# Side-chain requirements of a minibinder for a Kribbella lyase family enzyme

## The two chains and the site

The target is a catechol 2,3-dioxygenase-like lactoylglutathione lyase family enzyme from Kribbella: MLYVADVDASATFYRDRLGFRIGFLHGNPPFYGSVSRDGATLHLKLVHEPVFAAGVVEREGLIMAFVETPDVRELYTEYLAAEAEIVQKLTKQAWGGTDFIVRDLDGNAIAFVG

The starting design is a 70-residue minibinder: PLEYRFRLEGRDYSATAYPLDRYNVVIRVESPSGREATMVLTGAGLSERMFRYWARYAAQRFYDRYLKRQ

Folding the sequences together gives this model.
Amino acid sequence: MLYVADVDASATFYRDRLGFRIGFLHGNPPFYGSVSRDGATLHLKLVHEPVFAAGVVEREGLIMAFVETPDVRELYTEYLAAEAEIVQKLTKQAWGGTDFIVRDLDGNAIAFVG
Amino acid sequence: PLEYRFRLEGRDYSATAYPLDRYNVVIRVESPSGREATMVLTGAGLSERMFRYWARYAAQRFYDRYLKRQ
């Protein structure tokens, strides 16, 4: 569950910048919805104030969601070309996987791992 | 709740996953010094493999930020 200030704007960001498909939007204006890519579904929930204190997500390195993908390196190249905000470059981790992290409109950190 | 103990950079860590709410899970990683690293994830479908992966990620970030300087 990702907490966002504007569900419609967030769904559009995931679709247009990150190549997700919009699954559904509930409400007018939307207060809940979903976006999907590579078999992963992220839910968007409207909030009027931050769930976490200001700066905590970034300061503590919190990852709000992850997407498993077999093509993590290819996806990283795609997101660089799309000028997504990369907050962690593509990194091979000592425990066997590779990940990178982007930030969405609301400052949520989304990790892509393969 | 998921639990996982592991070593990273010669130090022992203990990780626990517990629900924050219906859709989100907190991974809490306790360091040897008693300080904690925390990670919040969308919890629907969090497998044991991914729990272990991100627990080690959190520990590595804690090590890099706080323990390397010692």

The site is a stretch of target β-sheet bordered by loops, where hydrophobic Phe66, Ala111 and Val113 lie near acidic Glu68 and Asp99. The binder's helix covers this surface and reaches a loop bearing target Trp95, while its fourth strand hydrogen-bonds to the backbone of target Met64.

All structures and effects described here are computed rather than measured, with each effect reflecting how a predicted interface is rated. Each candidate is made from the incumbent, the best design so far, and compared with it.

## The helix and the fourth strand

The first candidate combines M50W, Y57T and R65N. In the starting helix, Met50 rests on target Phe66 and Glu68, Tyr57 contacts target Ile63, Gln88 and Trp95, and Arg65 hydrogen-bonds to the backbone of target Arg59. The variant is predicted to be strongly affinity-lowering. No reliable complex emerges, so crowding at position 50 and loss of the ring at 57 remain untested explanations.

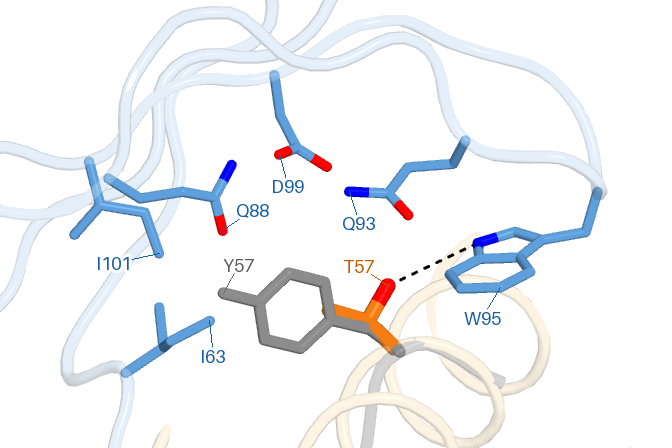
Y57T near target Ile63, Gln88 and Trp95, with the old side chain in gray, the new one in orange and target residues in blue. Each close-up shows one of several predicted models, with close polar atoms joined by dashes; the text follows the consensus of the predictions, so the two can differ.

V40R replaces a fourth-strand valine that lies against target Phe52. Predicted binding with V40R improves, and the change is carried forward. Arg40 only grazes target Tyr3, Ile63 and Met64. Binder Met39 gains target Leu62, while binder Asn24 and Tyr57 lose target Tyr3 and Ile63, respectively. These contacts do not clearly explain the gain.

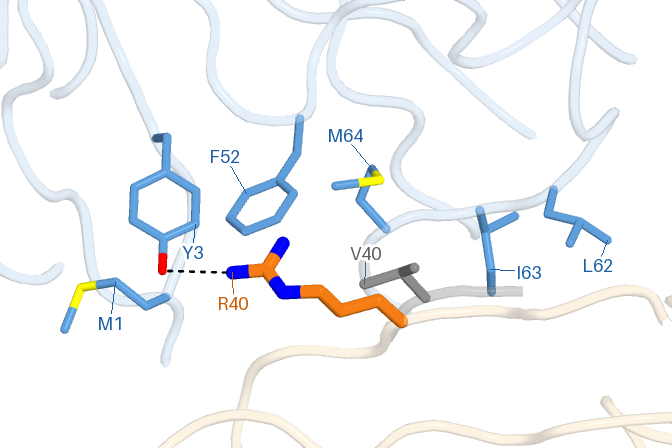
V40R among target Tyr3, Phe52, Ile63 and Met64.

The next candidate joins R40V, which undoes that change, to Y53F and R56E. Binder Tyr53 lies against target Trp95, Gly97 and Val113 and hydrogen-bonds to target Asp99, and binder Arg56 leans on the same tryptophan. What happens to modelled binding is that it drops sharply. The binder cannot be placed with confidence. Losing the tyrosine hydroxyl may contribute, but the three changes cannot be separated.

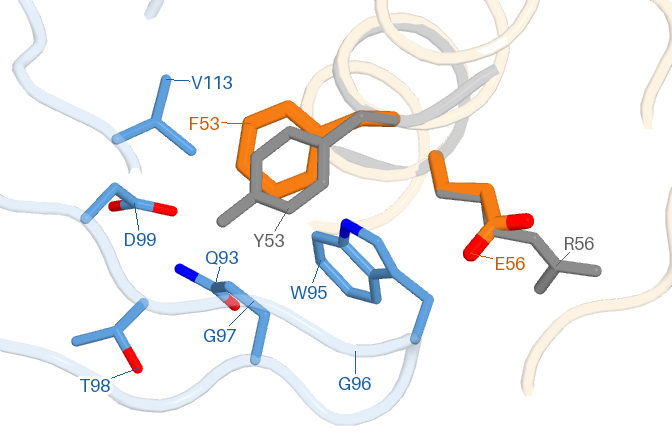
Y53F and R56E superposed on the incumbent's pose, near target Trp95, Gly97 and Asp99.

Y57M removes a helix tyrosine that hydrogen-bonds to target Gln88 and touches target Trp95. Bearing this substitution, the binder is expected to bind less strongly. Met57 reaches target Gln93 and Trp95 but lacks the bond to Gln88; elsewhere, binder Arg61 gains target Ile63 and binder Met39 loses target Leu62. Position 57 seems to prefer a ring that can also donate a hydrogen bond.

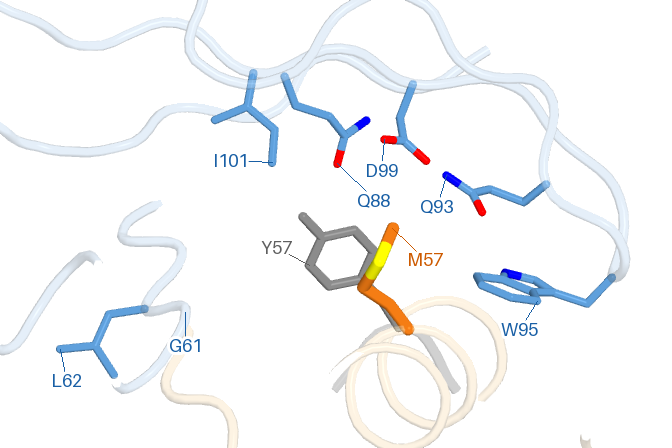
Y57M beside target Gln88, Gln93 and Trp95.

## The loop after the fourth strand and its flanks

G43K adds a side chain to a loop glycine that only brushes target Met1. The substitution enhances predicted affinity and enters the incumbent. Lys43 has no persistent partner, but binder Leu20 and Asn24 now meet target Ile63, binder Asp21 bonds to target Tyr3, and binder Met39 leaves target Leu62. The benefit is probably indirect, perhaps through a less flexible loop.

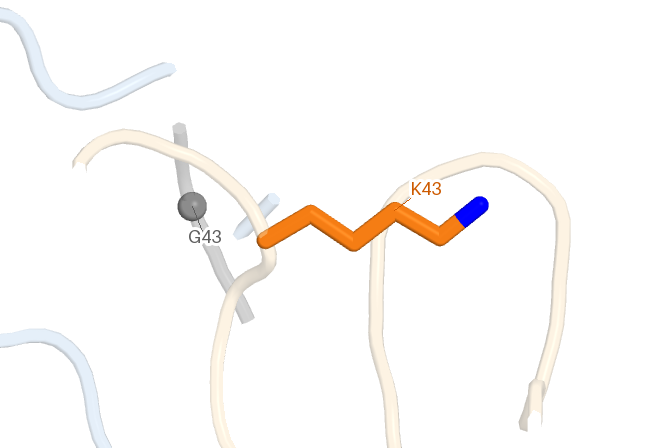
G43K with the earlier binder superposed on the candidate's pose, and no target residue near enough to draw.

A44E, A58L and R69N come together. Binder Ala44 lightly touches target Thr41 and Phe66, whereas binder Ala58 and Arg69 make no lasting contact. This variant is classed as affinity-enhancing in the prediction, and all three changes are kept. Glu44 settles against target Thr41, and Leu58 skims target Leu62. Binder Met39 and Leu41 also take over from Leu20 and Asn24 in covering target Ile63. The strand may be better seated, though no single change can be credited.

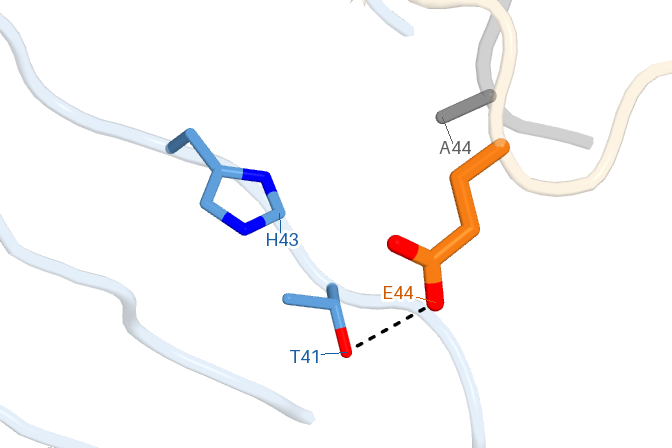
A44E beside target Thr41 and His43.

Another candidate carries R40V, E44Y and Y53L. In the incumbent, Arg40 hydrogen-bonds to the backbone of target Met1, Glu44 touches target Thr41, and Tyr53 engages target Trp95 and Asp99. Computed binding with these changes worsens greatly. No dependable arrangement of the chains results, possibly because polar interactions are removed from both strand and helix.

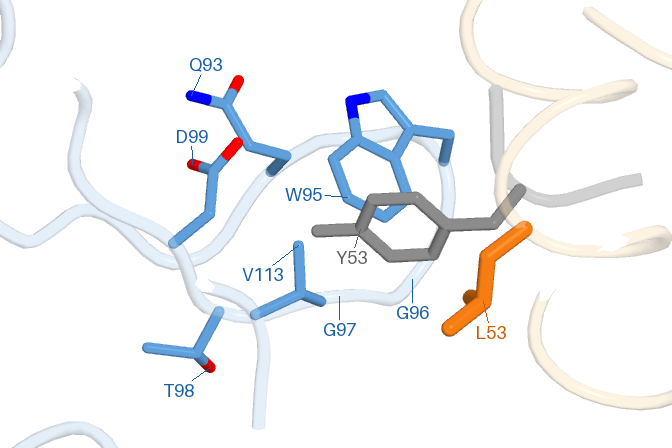
Y53L among target Trp95, Gly97, Asp99 and Val113.

R40M, E44R and R65Y alter the same partners of target Met1 and Thr41, along with binder Arg65, which contacts target Arg59. The predicted result is that binding goes down steeply. Without a credible complex to inspect, the charge reversal at position 44 and the loss of either arginine all remain possible causes.

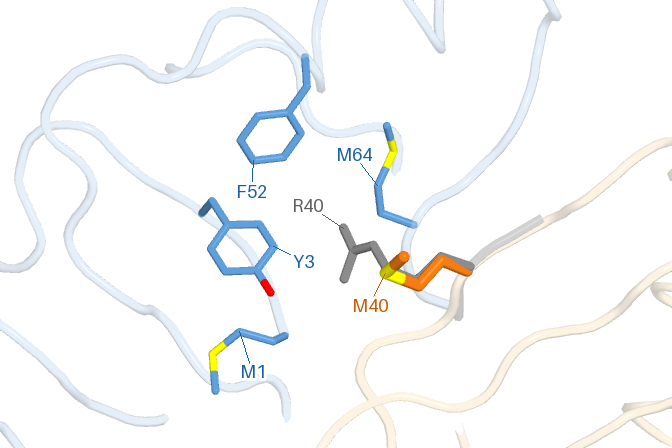
R40M superposed on the incumbent's pose, near target Met1, Tyr3, Phe52 and Met64.

## Around target Trp95 and Asp99

T42S, R56Q and Y57W span strand and helix. Binder Thr42 pairs with the backbone of target Met64 and touches target Ala65. Binder Arg56 and Tyr57 both meet target Trp95, and the tyrosine by now also contacts target Ile63 and Ile101 and bonds to the backbone of target Gly61. Bearing these substitutions, the binder is predicted to bind more strongly, and it becomes the incumbent.

Ser42 keeps the threonine's contacts and adds a hydrogen bond to the backbone of target Met1, while Gln56 stays on target Trp95. Trp57 lies against target Met64, Trp95 and Ile101 and hydrogen-bonds to target Gln88. An indole offers both a broad face and a donor, which fits the inference from Y57M, although its contribution is not isolated.

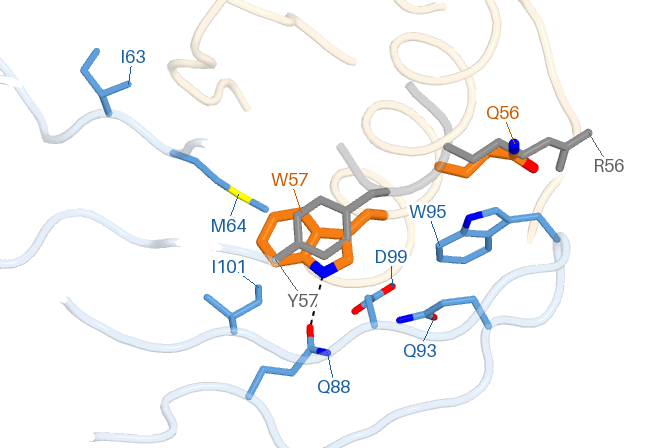
Y57W and R56Q near target Met64, Gln88, Trp95 and Ile101.

Y53V shortens the binder tyrosine that spans target Trp95, Gly97 and Val113 and bonds to target Asp99. The substitution greatly reduces predicted affinity, leaving no trustworthy pose. Valine presumably cannot fill the space or reach the carboxylate, and its β-branching suits a helix poorly.

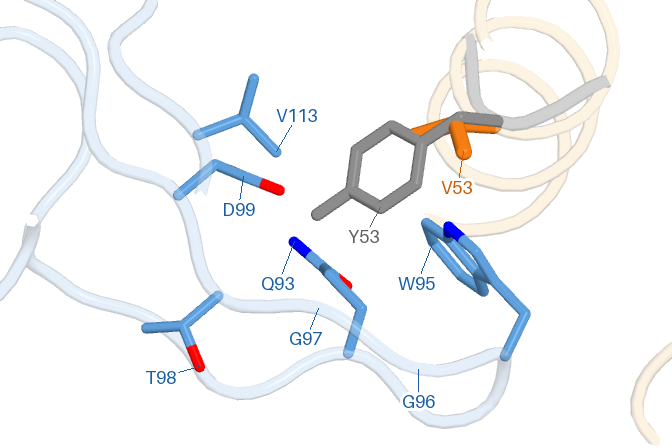
Y53V superposed on the incumbent's pose, near target Trp95, Asp99 and Val113.

Y53L replaces the same tyrosine, with the same contacts, by a residue that is larger than valine and favors helices. This variant is predicted to be severely affinity-lowering, and its placement is again uncertain. Hydrophobicity and helix propensity therefore appear insufficient without the ring, the hydroxyl or both.

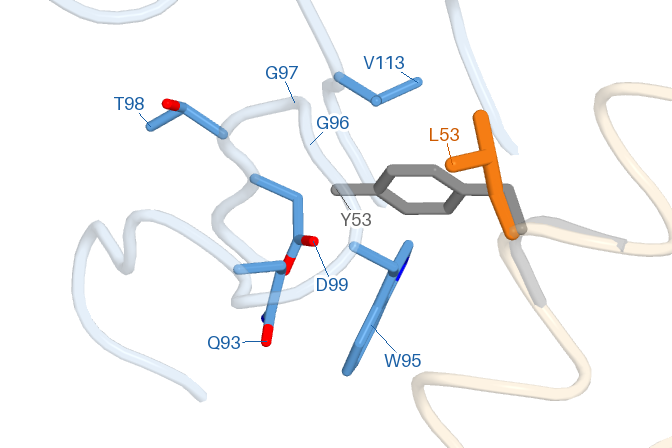
Y53L superposed on the incumbent's pose, near target Trp95, Gly97 and Asp99.

R40V, Y53F and W54Y are then combined. Binder Arg40 now runs along target Glu60, Gly61 and Ile63 and bonds to the backbones of target Glu60 and Met64. Binder Tyr53 holds target Asp99, and binder Trp54 covers target Met64, Phe66, Asp99, Ala111 and Val113. Expected binding with this set worsens markedly, and no convincing complex forms. Both candidates containing Y53F fare badly, which is consistent with a role for the hydroxyl, but both also lack Arg40 and carry a further change.

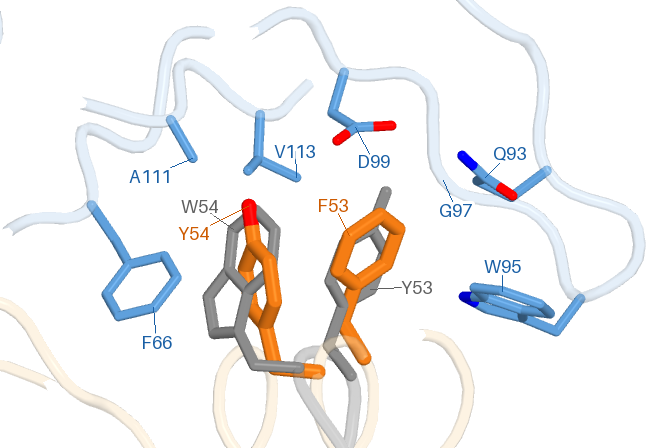
Y53F and W54Y against target Phe66, Trp95, Asp99, Ala111 and Val113.

## The target's N-terminus and the adjoining sheet

Y23H, M39S and L46F change binder residues that rest on target Met1, Met64 and Phe66, respectively. What happens to predicted binding is that it falls a long way. His23 retains its partner, but Ser39 only brushes target Leu62 and Ile63, and Phe46 has no stable contact. Binder Arg40 also loses target Ile63, and binder Trp54 loses target Asp99 and Val113, suggesting that the disturbance spreads into the center of the interface.

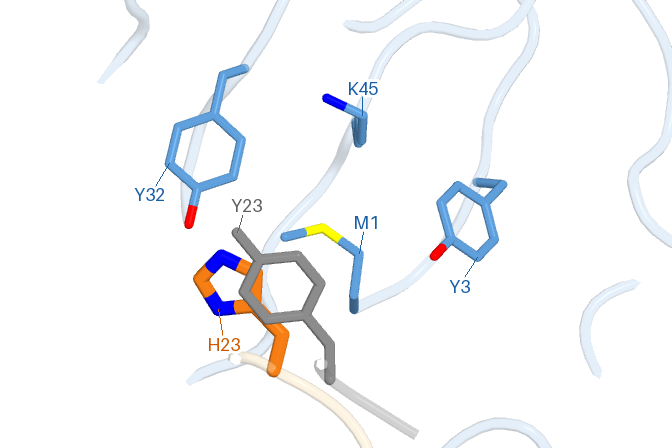
Y23H near target Met1, Tyr3, Tyr32 and Lys45.

E44H replaces a loop glutamate that now hydrogen-bonds to target His43. With this substitution, the binder is modelled as binding less strongly. His44 instead touches target Thr41 and bonds to its backbone, which apparently does not make up for losing the pairing of carboxylate and imidazole.

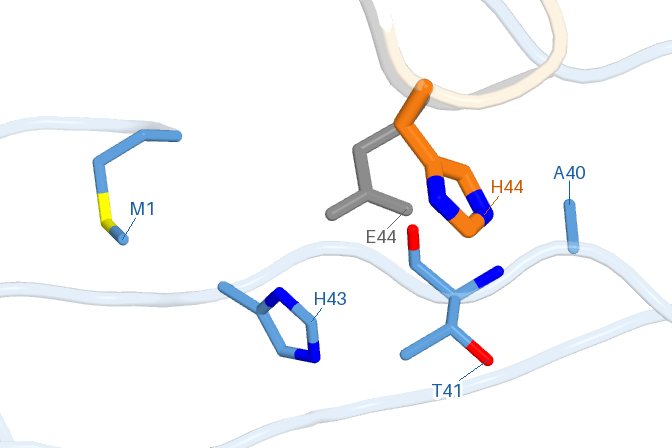
E44H beside target Thr41 and His43.

The following candidate contains N24Q, L41A and E44M. Binder Asn24 hydrogen-bonds to target Met1 and Tyr3, binder Leu41 sits on target Met64 and Phe66, and binder Glu44 bonds to target His43. Together the substitutions sharply reduce computed affinity. The pose is unresolved, so a combined loss of hydrophobic packing and polar contacts is only a plausible reading.

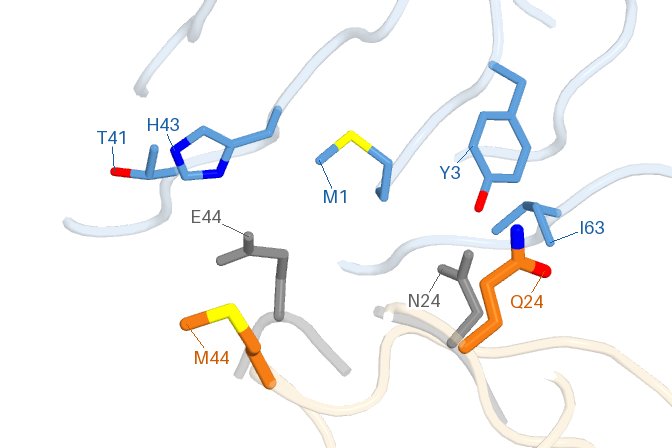
N24Q and E44M superposed on the incumbent's pose, near target Met1, Tyr3 and His43.

M50F places a ring where the helix methionine meets target Phe66, Glu68 and Val113. The prediction marks this variant as affinity-lowering. Phe50 keeps the same partners, while binder Arg40 loses target Gly61. The contacts explain little, though flexible methionine may fit this surface better than a rigid ring, a reading compatible with the earlier candidate containing M50W.

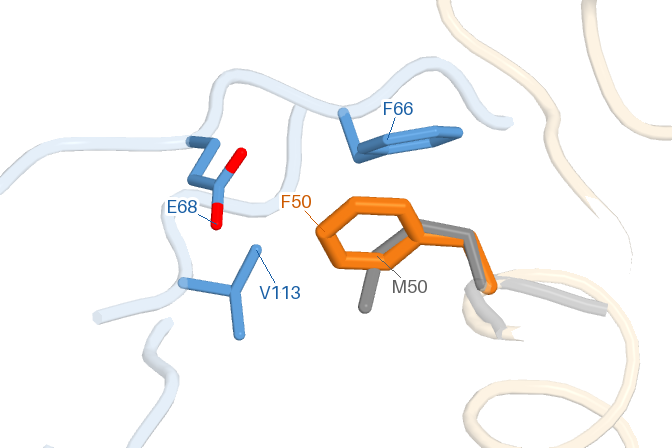
M50F against target Phe66, Glu68 and Val113.

Y23F removes the hydroxyl from a loop tyrosine lying on target Met1. Predicted binding with Y23F holds at about the same level, and the incumbent stays. Phe23 makes the same contact, so the hydroxyl appears dispensable.

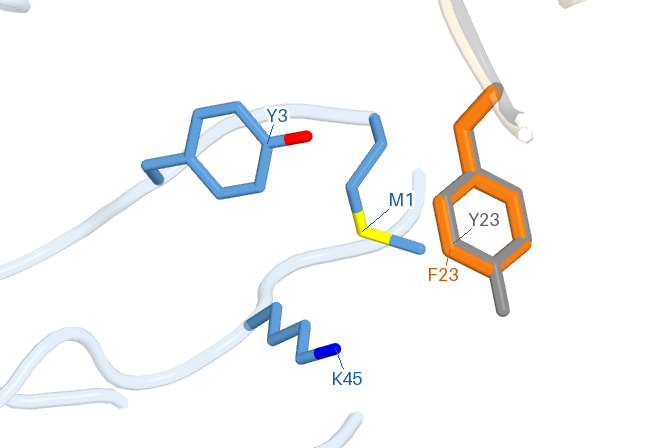
Y23F near target Met1, Tyr3 and Lys45.

Y23F is next joined by R40H and S42T. Binder Tyr23 and Ser42 both contact target Met1, binder Arg40 lies along target Glu60, Gly61 and Ile63, and both strand residues pair with target Met64. The modelled effect is that binding goes down drastically. His40 pairs with the backbones of target Leu62 and Met64 but does not engage target Glu60. Phe23, Thr42 and binder Asn24 lose their links to target Met1, and the hydrogen bonds to target Tyr3 disappear. Since Y23F alone is neutral, the strand changes probably drive this rearrangement.

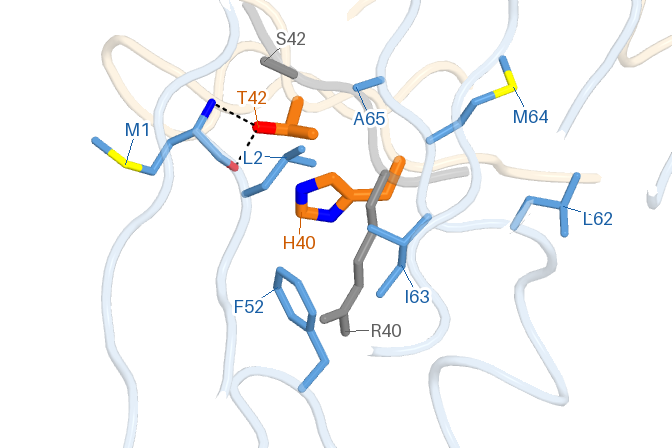
R40H and S42T near target Met1, Leu62, Ile63 and Met64.

## The interface as a whole

The best design carries V40R, T42S, G43K, A44E, R56Q, Y57W, A58L and R69N. Its interface is confidently modelled, and it is predicted to bind far better than the starting design.

Its sequence is: PLEYRFRLEGRDYSATAYPLDRYNVVIRVESPSGREATMRLSKEGLSERMFRYWAQWLAQRFYDRYLKNQ

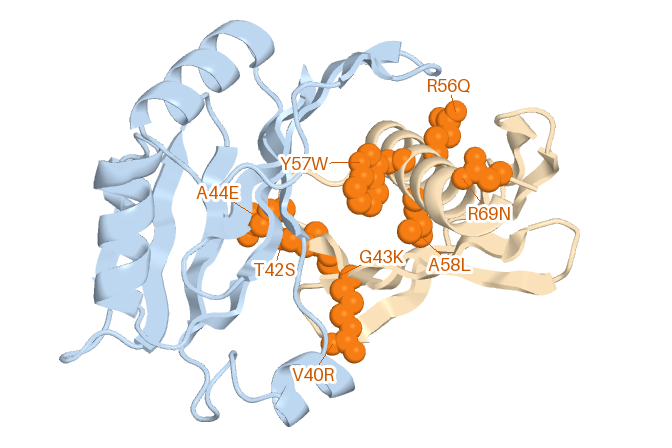
The final complex, with the target in pale blue, the binder in pale orange and side chains that differ from the start as orange spheres.

The predictions favor an aromatic helix face. Binder Tyr53, the best-supported requirement, lies against target Trp95 and bonds to target Asp99. Beside it, binder Trp54 covers the hydrophobic sheet, and position 57 suits a ring with a donor for target Gln88. Methionine is preferred to phenylalanine at position 50, next to the salt bridge from binder Arg49 to target Glu68.

Along the fourth strand, they favor backbone pairing with target Met64, arginine at position 40 and, on evidence from combined changes only, hydrophobic residues at 39 and 41 and serine at 42. The following loop does better with lysine than glycine at 43, and with glutamate than histidine at 44, facing target His43. Position 23 accepts tyrosine or phenylalanine. The changes to avoid are aliphatic replacements at 53 or 57, and combinations that strip the strand's packing or release target Met1 and Tyr3.